Q: What surface of the target does the binder cover?

A: The target is a lysozyme inhibitor LprI N-terminal domain-containing protein from Polynucleobacter. The starting design, a helical minibinder of 94 residues, covers a patch of helices and neighboring loops, along with part of the C-terminal tail. Every structure and binding outcome here is predicted, and none comes from measurement.

Q: These are the starting sequences.

Target: MFLIMISATALSSQTVLEQIKGGAESAQQQCFMKIHFDTIQYQDCIDELAERQMNSSPQKLGTYYFAYVGAMDAVRTGMYGSYNTAWYFLQRFRKIQRTLGIDDRSLCTTVPGNCDIRLSQIEQMRKMPQPAPIDTDGGTPKEKQTH

Binder: SAAKRLSELLYRGSKLSSAIVDLIEEIKEADSSTPAWWLSFEKKKLKIWEEMLIYLVKEIKKLDDNYDFSDKSIKSKDEVLKKAKKTLEMIEKS

Each step mutates the parent, the best binder so far. Is F69N with K72R deleterious to binding?

A: No, it is predicted to be neutral, so the parent stays. Binder loop residues Phe69 and Lys72 touch the target's tail, the first at Gly138 and Gly139, the second through a salt bridge to Asp135. Both links vanish and the pose shifts, suggesting that they contribute little.

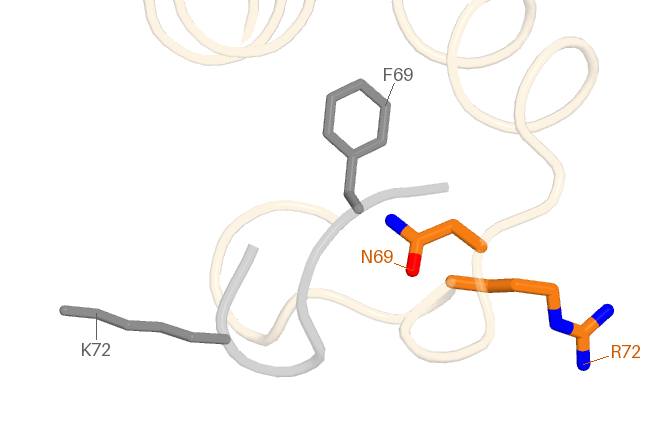
F69N and K72R, with the old binder laid onto the new pose, old side chains gray and new ones orange; target residues, blue in close-ups, are too distant to appear. Dashes in these pictures mark polar contacts in a single prediction; the text counts only contacts that most of the models share.

Q: Does the variant with K4H, R12Y, W49E and Y67W retain, exceed or fall short of the parent's binding?

A: It falls far short in the prediction, with no reliable pose. In the parent, Trp49 rests against the target's Asp73 and Thr77. Glutamate there would remove a broad ring and put negative charge beside an acid, a plausible cause, though the other three mutations may contribute.

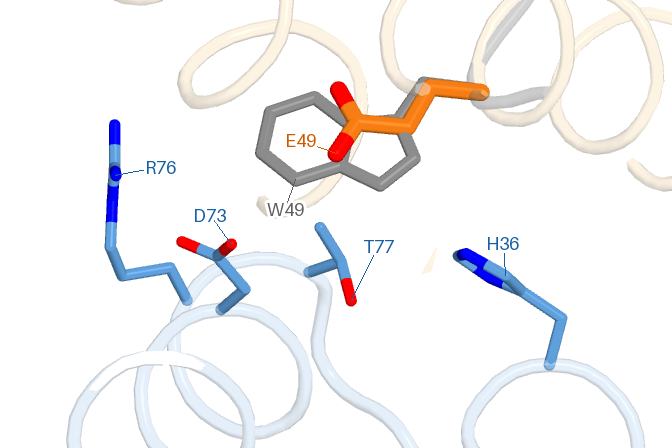
W49E laid onto the parent's pose, near target His36, Asp73, Arg76 and Thr77.

Q: Do L10T, D22R, W37Y and D68T enhance binding?

A: No, they reduce predicted binding. The binder's Asp22 forms a salt bridge with target Arg76, and arginine replaces that attraction with a like charge. Thr10 and Thr68 also lose tail contacts, while Tyr37 keeps the tryptophan's partners, target Glu25 and Pro112. Repulsion may matter, but this step does not isolate it.

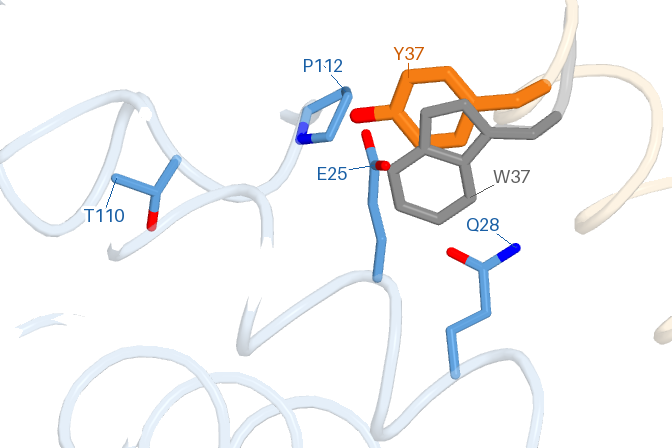
W37Y with target Glu25, Gln28, Thr110 and Pro112.

Q: Does the binder bind better with D64L and F69Y?

A: No, about the same in the model. Binder position 64 loses its backbone hydrogen bond to target Lys142, position 69 leaves the tail glycines, and the pose shifts. Again, these tail contacts look dispensable.

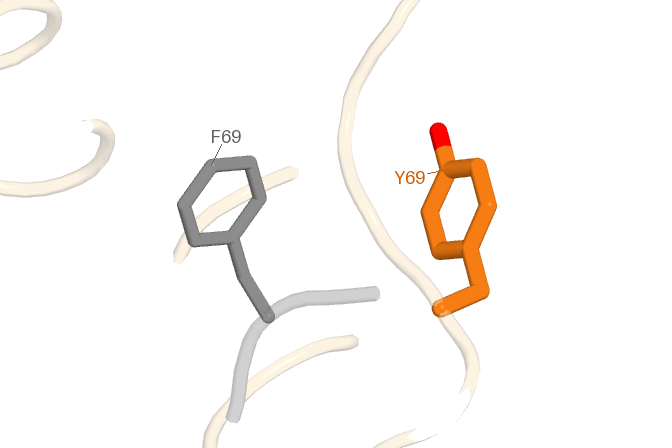
F69Y, with the old binder laid onto the new pose and no target residue close enough to draw.

Q: Do D22Q, F41W, Y67T and F69Q make a tighter or a looser binder?

A: Neither; predicted affinity roughly matches the parent's. On the binder's second helix, Trp41 sits against target Gln28, Phe32 and Phe66 just as phenylalanine does, so this site seems to accept either aromatic ring. Gln22 trades the salt bridge to target Arg76 for a hydrogen bond, and in the shifted pose binder Glu26 pairs with that arginine. Thr67 and Gln69 let go of the tail.

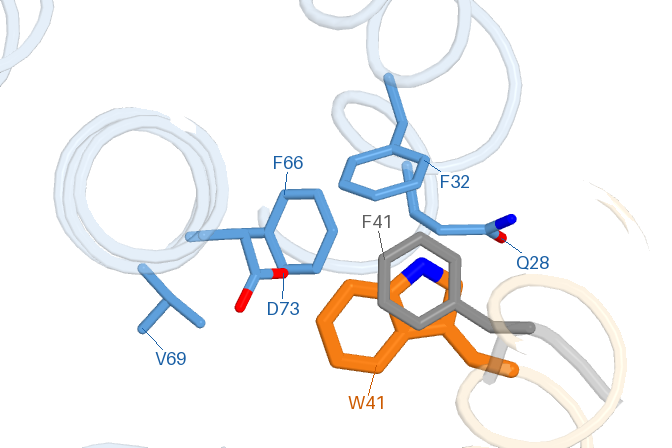
F41W among target Gln28, Phe32, Phe66, Val69 and Asp73.

Q: Is L10F with E26Y an upgrade?

A: Yes, a predicted upgrade, and it becomes the parent. On the binder's first helix, Leu10 touches target Ile134, and the larger phenylalanine reaches Thr136 too. Tyr26 grazes target Pro112, where glutamate has no lasting contact. Added nonpolar surface may help, although a few tail contacts disappear and neither mutation can be credited alone.

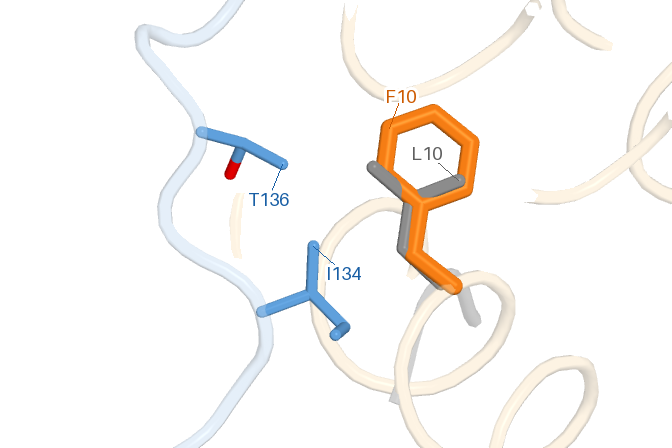
L10F beside target Ile134 and Thr136.

Q: Are R12Q and K86D deleterious?

A: No, they are computed to be neutral and are not kept. Binder Arg12 hydrogen-bonds to target Tyr80 and the backbone of Gly78, whereas glutamine only leans on Met79. New backbone hydrogen bonds elsewhere may compensate. Binder position 86 makes no steady contact either way.

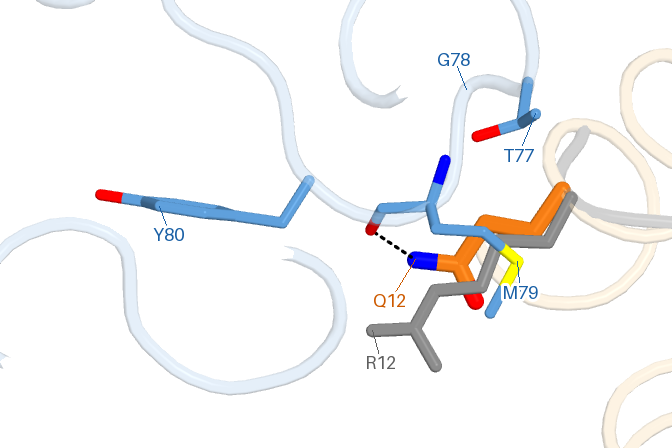
R12Q beside target Thr77, Gly78, Met79 and Tyr80.

Q: Does K45M with S76K retain, exceed or fall short of the parent's binding?

A: It is predicted to fall far short, and no dependable pose emerges. Binder Lys45 lays its hydrocarbon stem on target Phe32 and its charged tip against Asp73. Methionine can mimic the stem but cannot form the salt bridge. That is the likelier problem, since binder Ser76 only brushes the tail.

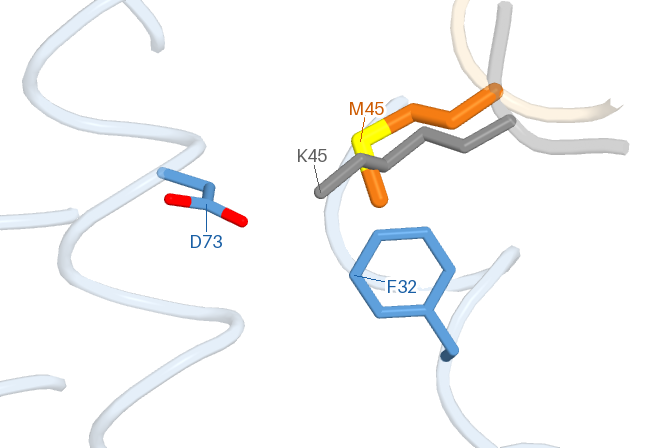
K45M with target Phe32 and Asp73.

Q: Do E8Y and M52E enhance binding?

A: Yes, they enhance predicted binding, and both carry forward. Binder Glu8 has no steady partner, but Tyr8 packs against target Tyr80. Glu52 gives up methionine's packing on target His36 and Met79 and only skims the histidine. Binder Arg12 also gains a hydrogen bond to the backbone of target Thr77. The aromatic pairing is one possible source of the gain.

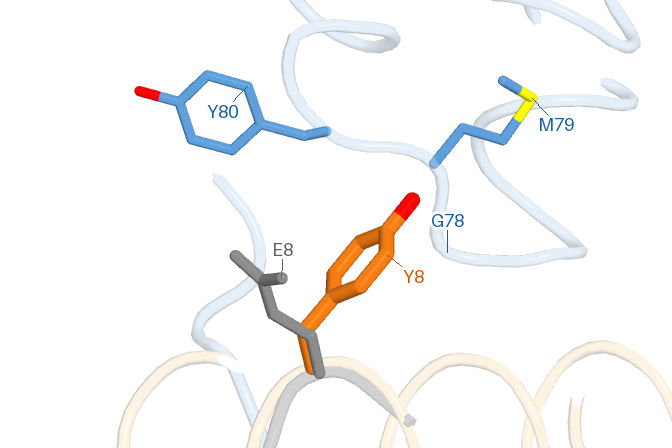
E8Y near target Gly78, Met79 and Tyr80.

Q: Does the binder bind better with L16V and W49Y?

A: No, the prediction is about the same, so the parent stands. Both new side chains still touch target Thr77, though Tyr49 loses the tryptophan's contact with Asp73. A smaller aliphatic group and a smaller ring apparently cover this spot well enough.

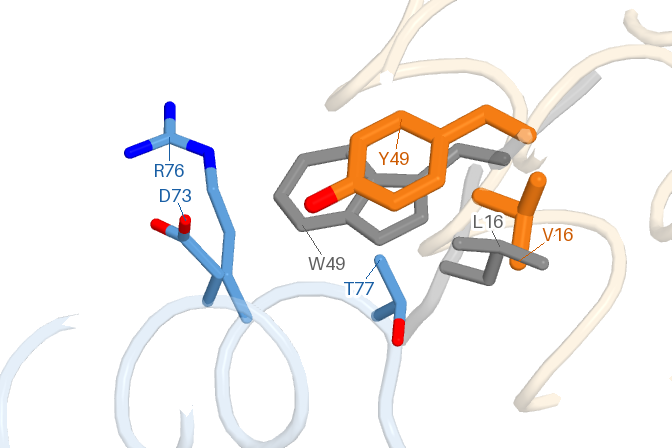
W49Y and L16V around target Asp73, Arg76 and Thr77.

Q: Is the variant with Y11W, F41N, W49Q and D65S tighter or looser?

A: Far looser by prediction, with no trustworthy pose. Binder Phe41 and Trp49 both become polar amides, which probably cannot replace rings against target Phe32, Phe66 and Thr77. The bulkier Trp11 might also fit poorly where tyrosine meets target Gly78 and Pro131. Binder Asp65 has only a marginal contact to lose.

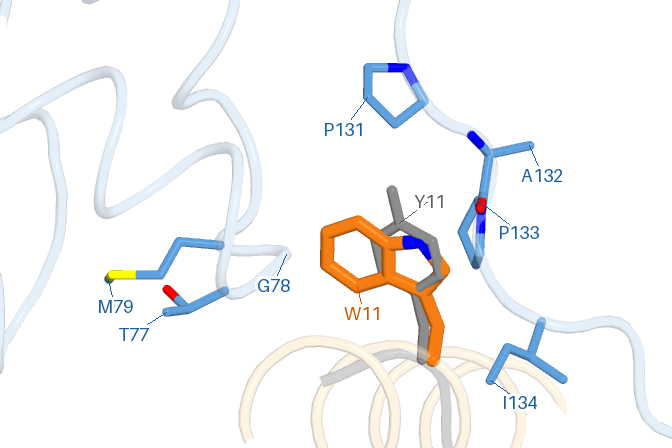
Y11W laid onto the parent's pose, near target Thr77 to Met79 and Pro131 to Ile134.

Q: Is R12N with Y26V an upgrade?

A: No, it is a large predicted downgrade, and the pose becomes uncertain. In the parent, Arg12 bonds to the backbone of target Thr77 and lies along Gly78 and Met79, while Tyr26 touches target Gly113. Both replacements may be too short. Since glutamine is tolerated at position 12 in an earlier parent, lost charge alone is an unlikely explanation.

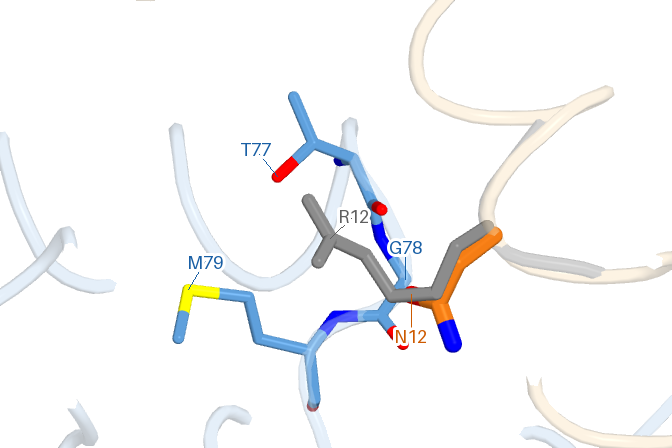
R12N laid onto the parent's pose, by target Thr77, Gly78 and Met79.

Q: Are R12E and F69M deleterious?

A: Yes, deleterious in the model. Binder Glu12 only grazes target residues Thr77 to Tyr80 and, unlike arginine, cannot donate a hydrogen bond to a backbone carbonyl. Met69 leaves the tail, but earlier variants tolerate that loss, which points toward position 12.

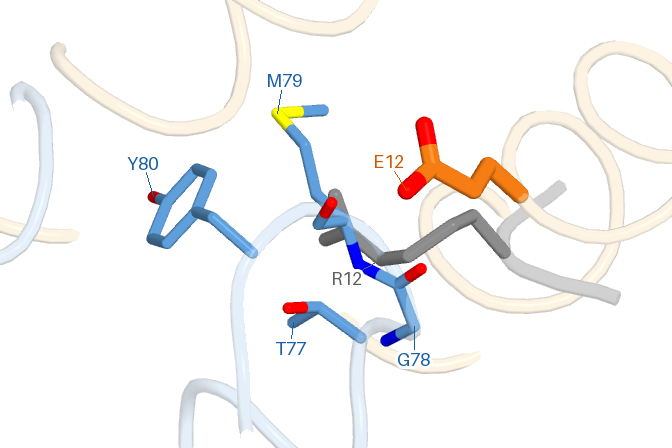
R12E beside target Thr77, Gly78, Met79 and Tyr80.

Q: Does the variant with F10L, S14D, E51S and F69Y retain, exceed or fall short of the parent's binding?

A: It exceeds it in the prediction and becomes the parent. None of the four new residues holds a steady target contact. Binder positions 10 and 69 release the tail, the pose shifts, and binder Tyr8 parts from target Tyr80. The contacts do not explain the gain, but evidently neither Phe10 nor that aromatic pairing is required.

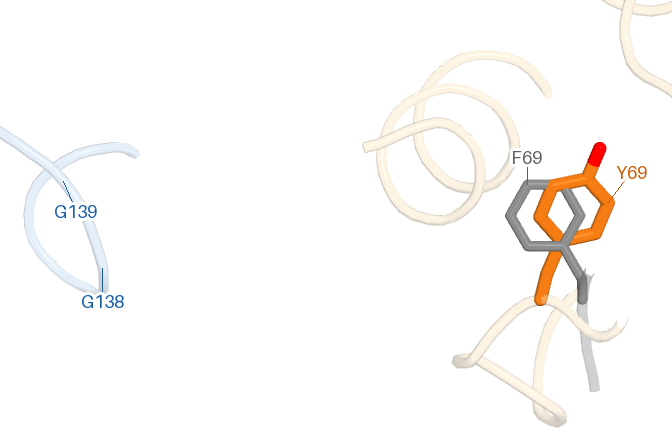
F69Y with target Gly138 and Gly139.

Q: Do K15L and K45I enhance binding?

A: No, they sharply reduce predicted binding and leave no convincing pose. Binder Lys15 lies along target Thr77 and Gly78, and Lys45 bridges to target Asp73. Isoleucine, like methionine, would leave that acid unpaired. Both variants suggest that the charge at 45 matters, though each includes a second mutation.

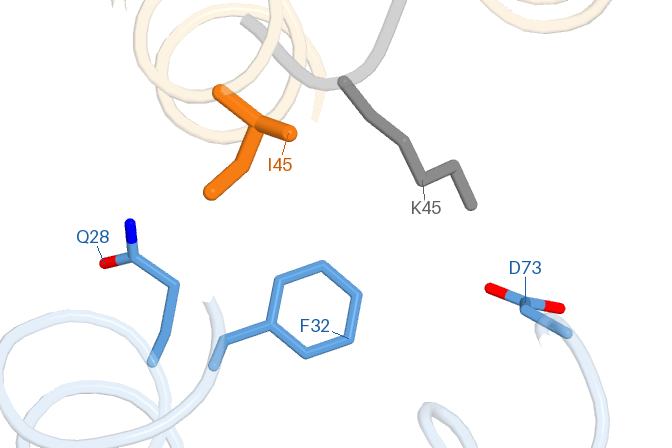
K45I with target Gln28, Phe32 and Asp73.

Q: Does the binder bind better with L16N and F41R?

A: No, far worse in the model, which finds no settled pose. Binder Leu16 covers target Thr77, and Phe41 nestles against target Gln28, Phe32 and Phe66. Asparagine and arginine would bring a polar group and a charge into those contacts, probably at a high cost in shed water.

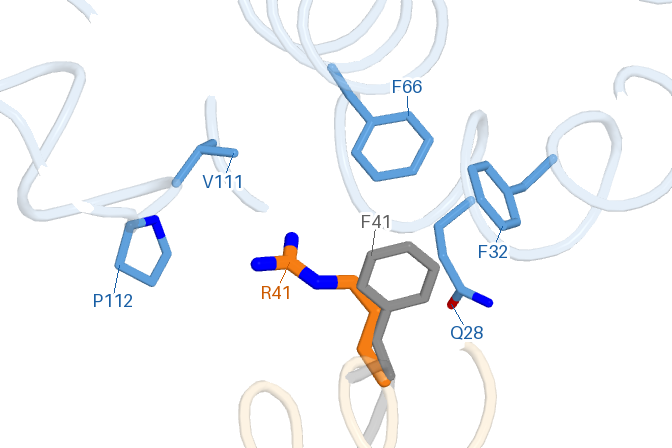
F41R laid onto the parent's pose, among target Gln28, Phe32, Phe66, Val111 and Pro112.

Q: Which design is best overall?

A: The current parent, which carries E8Y, S14D, E26Y, E51S, M52E and F69Y, with position 10 back to leucine. It is predicted to bind far better than the start, with a confidently modelled interface.

Its sequence is: SAAKRLSYLLYRGDKLSSAIVDLIEYIKEADSSTPAWWLSFEKKKLKIWESELIYLVKEIKKLDDNYDYSDKSIKSKDEVLKKAKKTLEMIEKS

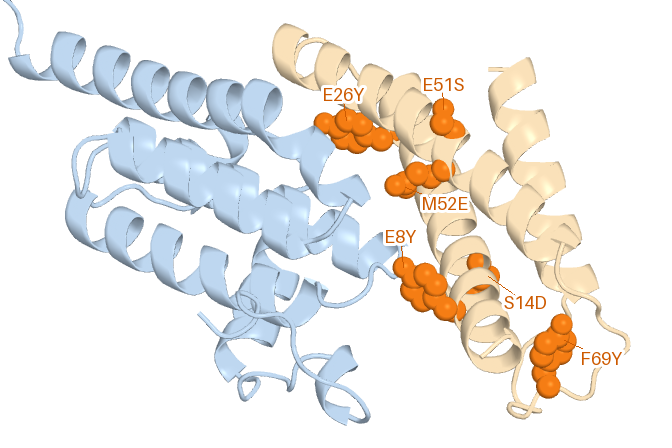
The final complex, with the target pale blue, the binder pale orange and side chains that differ from the start as orange spheres.

Q: What does this target want from a binder?

A: The predictions favor an interface carried by the binder's first two helices. The second needs an aromatic ring at 41 against target Phe32 and Phe66, lysine at 45 for target Asp73, and tryptophan or tyrosine at 49 over target Thr77. Around them, binder Pro35, Trp37 and Trp38 cover the target's Val111 and Pro112 region, Ile48 meets target Met33 and His36, and Glu52 hydrogen-bonds to that histidine.

On the first helix, Tyr11, Arg12, Lys15 and Leu16 enclose target Thr77 to Met79. A long hydrogen-bond donor seems to suit position 12, and an aliphatic side chain suits 16.

The predictions disfavor nonaromatic polar residues at 41 and 49, nonpolar replacements at 45, short or acidic residues at 12, and possibly positive charge facing target Arg76. These are inferences from combined mutations. Gripping the target's tail appears optional, as the best design has no steady contact with it.